# Side-chain changes in a minibinder against an AP complex subunit

The target was the AP complex mu/sigma subunit domain-containing protein of Batrachochytrium dendrobatidis.

Target sequence: MAASNVTAGSGSPLALSCLVIATNQNRLRFARHWLPTIEPIATPTATPIIRPESLLEQTIIHECAKQPATKESGSFYAGASRVTFKRFASLNFMVVSTQSENQYAMLAFIQAFVEILSKYFGSFSEYHVIFHLEKIHLVLDEMVTAGFVVETNRDLILPTFAQLERNVMPAYT

Starting binder sequence: SDEEEFLDLAFQAQVLLMDNKDHPNYKELKKKWKEIKKEFEKNPSDAKKLIKKLKKLIKEIKQ

Every structure and every effect on binding reported here was computed, not measured.

Mutant 1. Ala10Trp was predicted to weaken binding greatly. In the starting design, which served as the parent sequence, Ala10 of the binder's first helix lay against target Phe131. With tryptophan there, no reliable bound arrangement emerged. A space suited to a methyl group probably could not take an indole ring.

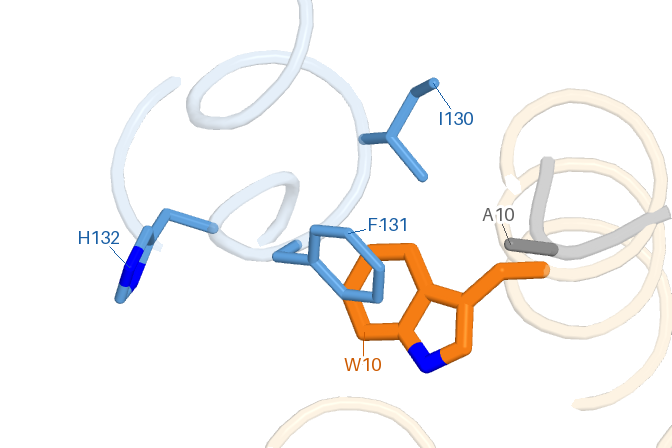
Ala10Trp laid onto the parent's pose, with the old side chain in gray, the new one in orange, and target Ile130, Phe131 and His132 in blue. Throughout, dashed lines are the polar contacts of just the one model drawn; the text goes by what most predictions agree on, which may be fewer bonds.

Mutant 2. In the computational screen, Ala10Trp together with Pro44Arg was predicted to weaken binding severely. Binder Pro44 sat in a loop with no lasting target contact, and the double mutant could not be placed with confidence. The loop change evidently did not compensate for the tryptophan, and both were dropped.

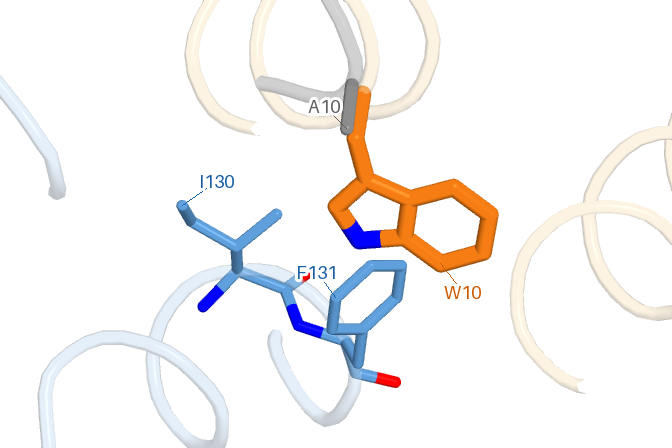
Ala10Trp from the double mutant, laid onto the parent's pose beside target Ile130 and Phe131.

Mutant 3. Asp8Trp amounted to a large loss for predicted binding. Asp8, in the binder's first helix, had formed salt bridges with target Arg27 and Arg29, and the mutant had no dependable docking position. Removing a negative charge from between two arginines was a likely cause, although the added bulk may also have mattered.

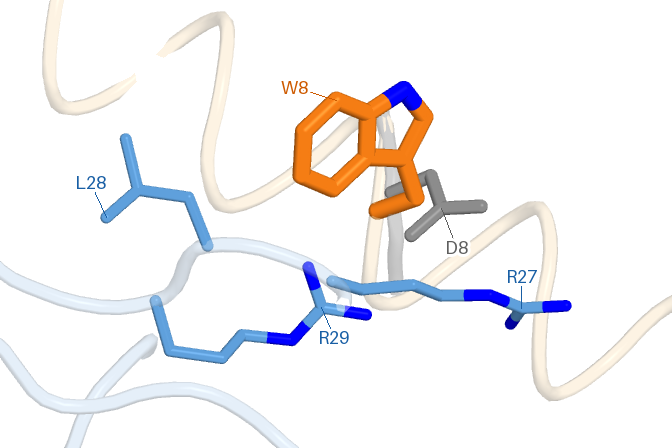
Asp8Trp superimposed on the parent's pose, with target Arg27, Leu28 and Arg29.

Mutant 4. In the Lys38Arg mutant, predicted recognition of the target was about equal to that of the parent sequence. Neither side chain made a persistent target contact from this position in the second helix, and the positive charge was conserved. The change was not kept.

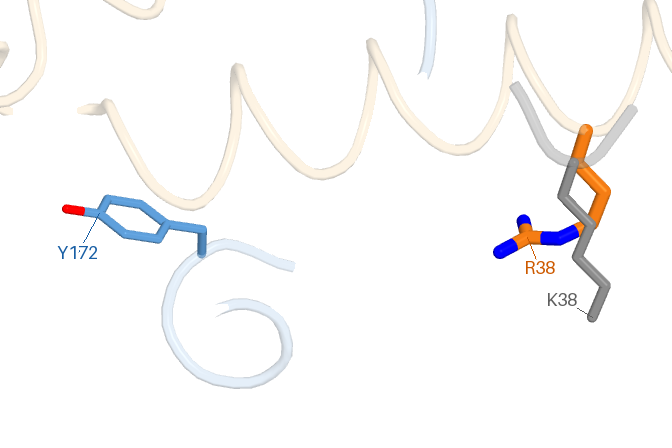
Lys38Arg, shown with target Tyr172.

Mutant 5. Lys37Arg left modelled binding essentially unchanged. Lys37, in the binder's second helix, rested against target Phe131. Arginine preserved that contact and added a hydrogen bond to the backbone of the same residue. Such a bond replaces bonds to water, which may explain why it brought no clear benefit. Lysine stayed.

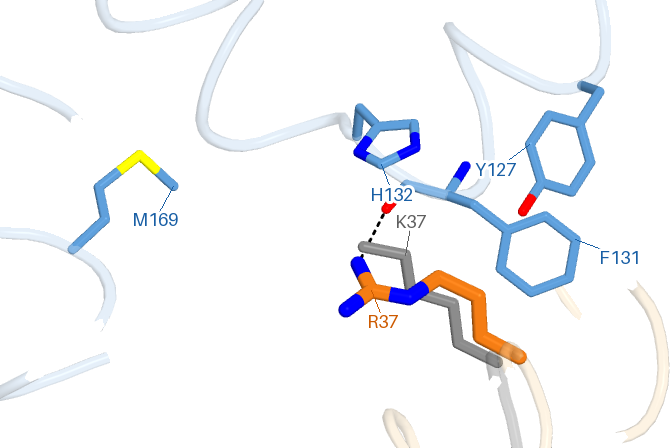
Lys37Arg among target Tyr127, Phe131, His132 and Met169.

Mutant 6. The calculations predicted that Gln14His would strengthen binding greatly. Gln14, in the binder's first helix, had hydrogen-bonded to the backbone of target Ile130 and touched Leu133. Histidine kept both interactions, packed against target Phe131 and Glu134, and formed a hydrogen bond to Glu134. Elsewhere, binder Phe11 gained contact with target Leu133, and binder Met18 with target Glu134. The imidazole ring seemed to suit this partly polar site by combining hydrogen-bonding nitrogens with a flat packing surface. This mutant became the parent sequence.

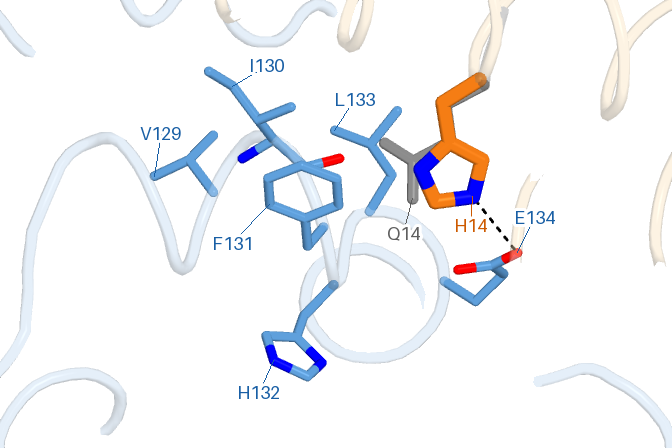
Gln14His beside the target segment from Val129 to Glu134.

Mutant 7. Leu7Val represented a large loss for computed binding. Leu7, in the binder's first helix, had packed against target Ile130. Valine touched Ile130 as well as target Arg29 and Glu126, while binder Ala10 lost contact with target Phe131. Having more neighbours thus did not mean a better fit. The shorter, β-branched valine may have filled the site poorly or made the helix less stable, and leucine was retained.

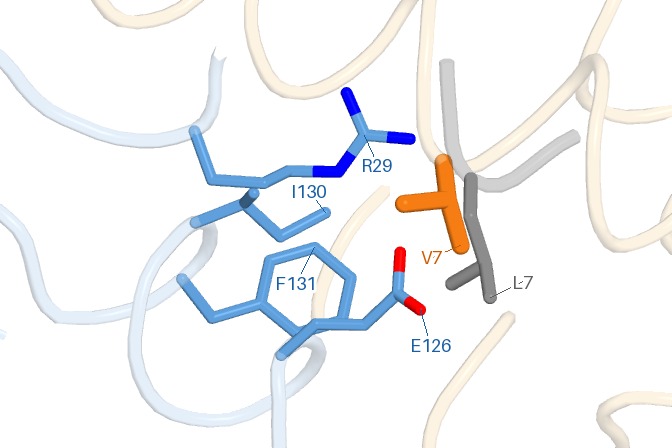
Leu7Val with target Arg29, Glu126, Ile130 and Phe131.

Mutant 8. With Glu4Phe, predicted recognition was poorer than in the parent sequence. Glu4, near the start of the binder's first helix, had no regular partner on the target, and phenylalanine only grazed target Gln25. These contacts did not explain the decline, though giving up a negative charge near the target's arginines could have contributed. The change was discarded.

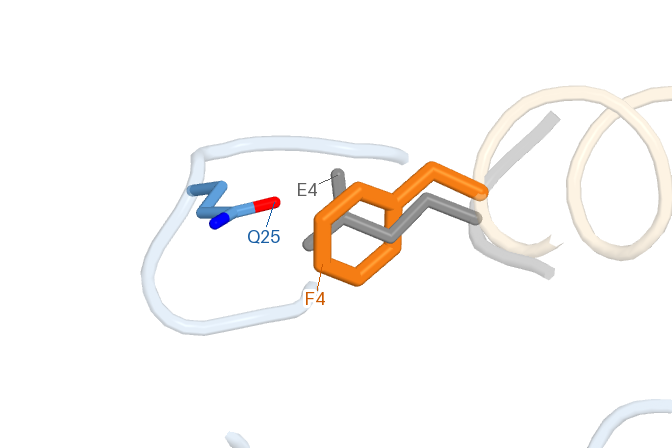
Glu4Phe, shown with target Gln25.

Mutant 9. Leu7Phe combined with Phe11Met was expected to weaken binding sharply. In the parent sequence, Leu7 touched target Ile130, while Phe11, one helical turn along, lay against target Leu28, Arg29, Phe30, Ile130 and Leu133. No trustworthy complex was obtained for the mutant. A flexible methionine may have been a poor substitute for so well surrounded a ring, but this mutant alone could not separate the two changes. Neither was kept.

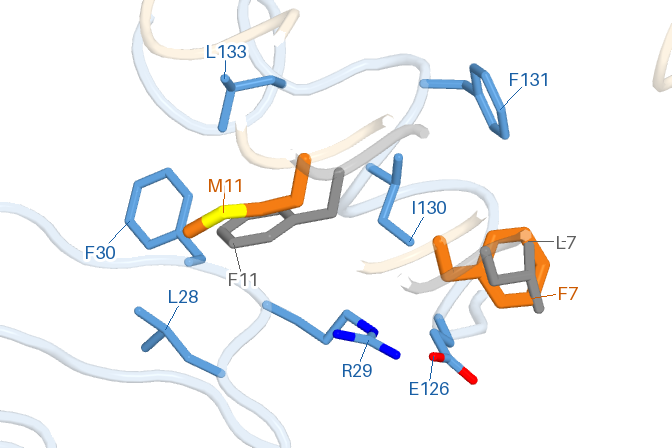
Leu7Phe and Phe11Met, with target residues including Leu28, Arg29, Phe30, Ile130 and Leu133.

Mutant 10. In the screen, Glu4Ala with Phe11Leu was predicted to make binding much weaker. Binder Ala4 touched target Arg27. Leu11 still reached target Arg29, Ile130 and Leu133, but no longer Leu28 or Phe30. Binder Leu7 gained a contact with target Phe131 as binder Phe6 lost one, and binder Phe40 parted from target Tyr127. Incomplete filling of the site around position 11 was a plausible cause, although neither change was tested alone. The parent sequence stood.

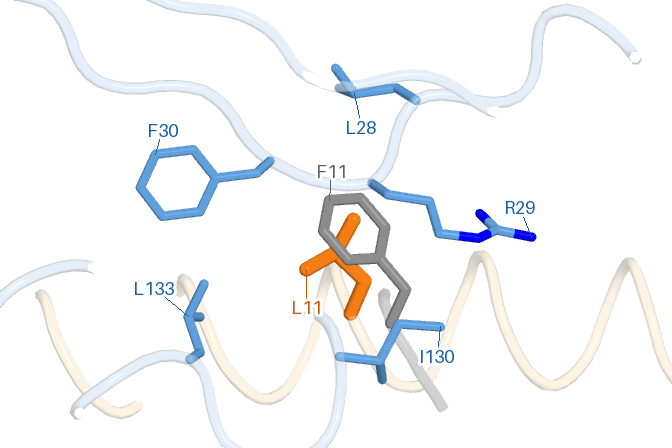
Phe11Leu against target Leu28, Arg29, Phe30, Ile130 and Leu133.

Mutant 11. Met18Leu counted as a gain for predicted binding. Met18, late in the binder's first helix, had touched target Leu133 and Glu134, whereas leucine in this model touched only Leu133. No added contact accounted for the improvement. Leucine is hydrophobic and less flexible than methionine, so it may have settled against Leu133 at a lower cost in freedom of motion. The change joined His14 in the parent sequence.

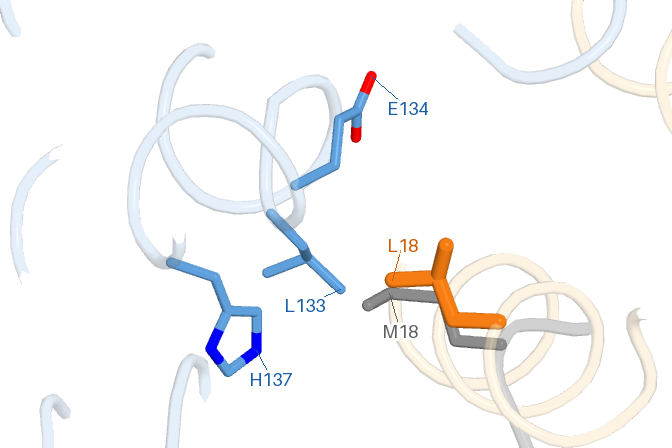
Met18Leu near target Leu133, Glu134 and His137.

Mutant 12. In the Leu18His mutant, modelled recognition fell below that of the parent sequence. Histidine kept the contact with target Leu133 and reached His137, and binder His14 gained packing against target Glu134. However, binder Phe11 lost target Leu133, and binder Phe40 lost target Tyr127. A polar ring appeared to be a poorer partner for Leu133 here than an aliphatic side chain, and Leu18 remained.

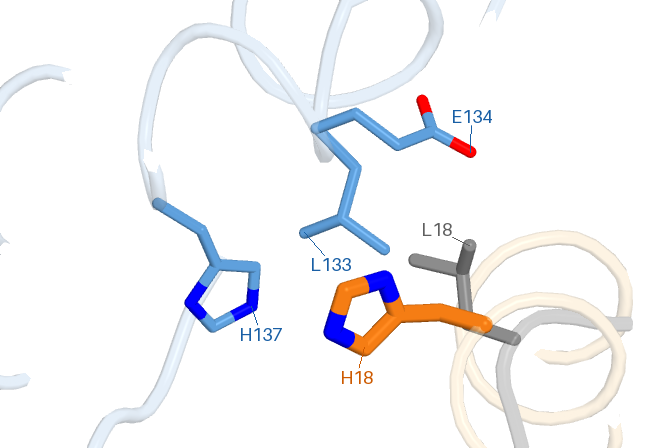
Leu18His near target Leu133, Glu134 and His137.

Mutant 13. Lys38Arg, now made in the parent sequence carrying His14 and Leu18, left predicted binding about where it was. As before, neither residue engaged the target consistently, so the exchange presumably had little to act on. It was not carried forward.

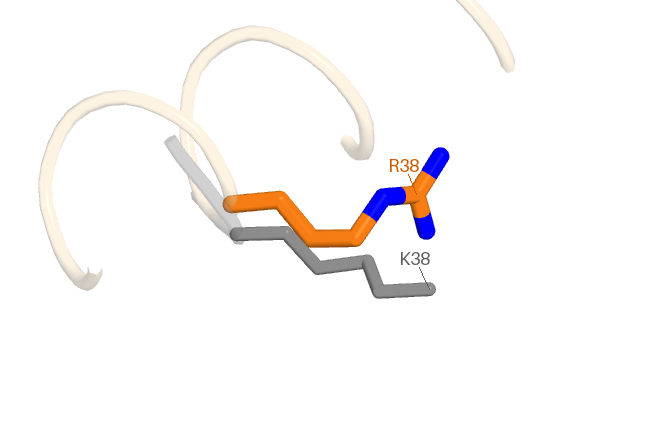
Lys38Arg, with no target residue near enough to be drawn.

Mutant 14. By computation, Phe11Tyr together with Lys37Phe strengthened binding greatly. Binder Tyr11 kept the same neighbours as phenylalanine, namely target Leu28, Arg29, Phe30, Ile130 and Leu133. Where binder Lys37 had touched only target Phe131, Phe37 also covered Tyr127 and Ile130. New salt bridges joined binder Glu4 to target Arg27 and binder Lys21 to target Glu134, and binder Leu7 reached target Tyr127. In exchange, binder Phe6 and Ala10 left target Phe131, and binder His14 lost its hydrogen bond to target Glu134. A phenyl ring plausibly matched the largely nonpolar patch better than lysine had, but the credit could not be assigned to either change alone. Both entered the parent sequence.

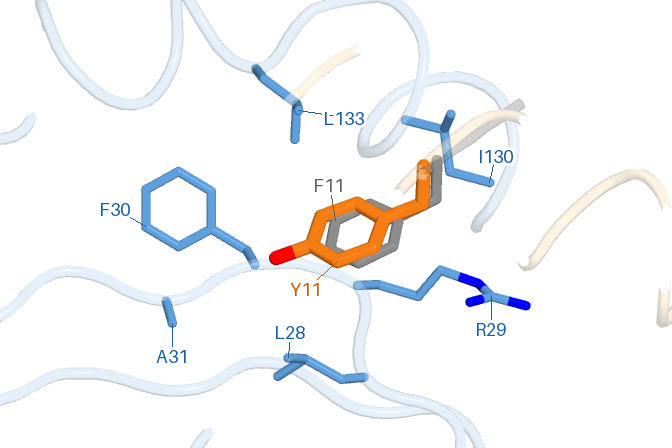
Phe11Tyr with target Leu28, Arg29, Phe30, Ala31, Ile130 and Leu133.

Mutant 15. Leu7Trp came out as a heavy loss for expected binding. Binder Leu7 had lain against target Tyr127 and Ile130, and with tryptophan the binder found no well-defined place on the target. The fused rings were probably too large for the space, and the change was rejected.

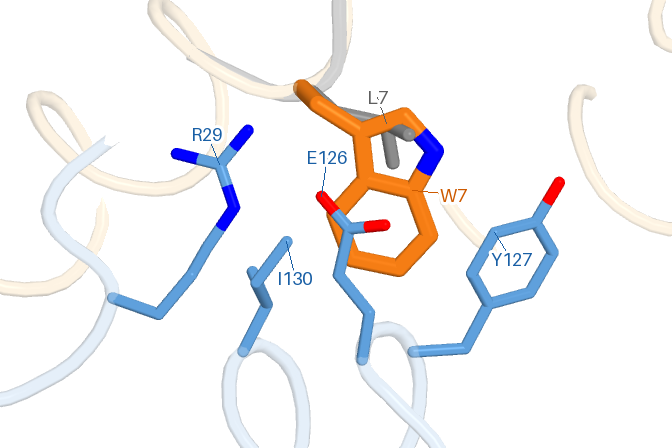
Leu7Trp overlaid on the parent's pose, with target Arg29, Glu126, Tyr127 and Ile130.

Mutant 16. With Lys30Met, computed recognition roughly matched that of the parent sequence. Lys30, in the binder's second helix, had formed a salt bridge with target Glu134, whereas methionine made no stable contact. The bridge apparently contributed little, perhaps because binder Lys21, in a loop, also paired with that glutamate. Lys30 was left in place.

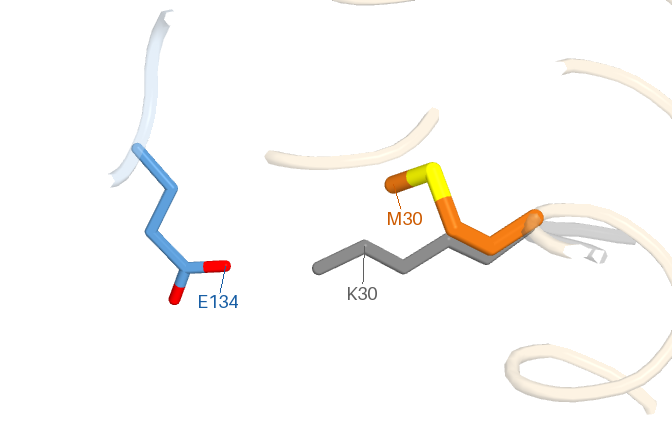
Lys30Met, shown with target Glu134.

Mutant 17. Leu7Phe on its own was predicted to leave binding about the same. Phenylalanine kept leucine's contact with target Ile130 and traded Tyr127 for Glu126. Binder Glu4 gained packing against target Arg27, and binder Glu41 a hydrogen bond to target Tyr127, while binder Lys34 and Phe40 lost target Phe131 and Tyr127, respectively. These shifts seemed to cancel, and the change was not adopted. Its tolerance pointed to Phe11Met as the likelier source of harm in mutant 9, although the parent sequence had changed in between.

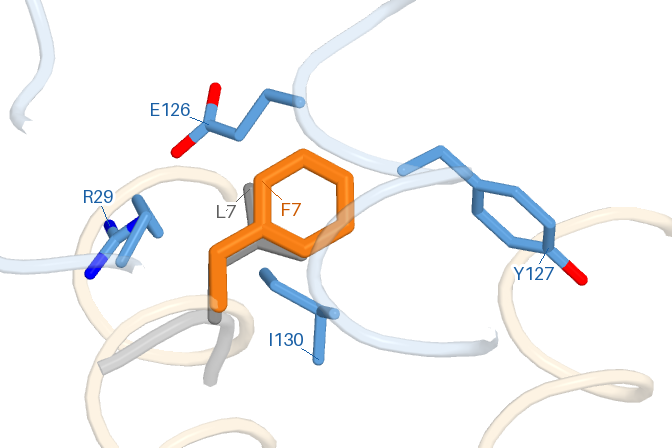
Leu7Phe with target Arg29, Glu126, Tyr127 and Ile130.

The best design carried Phe11Tyr, Gln14His, Met18Leu and Lys37Phe. Its interface was modelled with confidence, and its predicted binding was far better than that of the starting design.

Final binder sequence: SDEEEFLDLAYQAHVLLLDNKDHPNYKELKKKWKEIFKEFEKNPSDAKKLIKKLKKLIKEIKQ

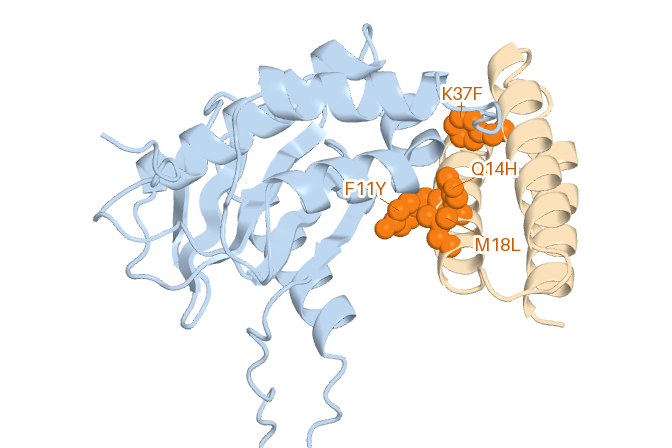
The whole final complex, with the target in pale blue, the binder in pale orange and the side chains that differ from the start as orange spheres.

Overall, the predictions favored a binder that covered the target's helical patch of Tyr127, Ile130, Phe131 and Leu133 with well-sized rings and aliphatic side chains. The preferred arrangement had an aromatic residue at binder position 11, spanning from this patch to target Leu28, Arg29 and Phe30, and the best result paired tyrosine there with phenylalanine at position 37. Position 14 was better served by histidine than by glutamine, with the ring both packing and bonding to the backbone of target Ile130. Position 18 favored leucine over methionine or histidine, and position 7 accepted leucine or phenylalanine.

Around this core, the models favored acidic binder residues facing target Arg27 and Arg29, chiefly Asp8 and less certainly Glu4. The salt bridge from binder Lys30 appeared dispensable, and exchanging lysine for arginine at 37 or 38 offered no clear gain. The binder changes that the predictions argued against were tryptophan at 7, 8 or 10, valine at 7, phenylalanine at 4 and, on the evidence of double mutants only, loss of the aromatic ring at 11.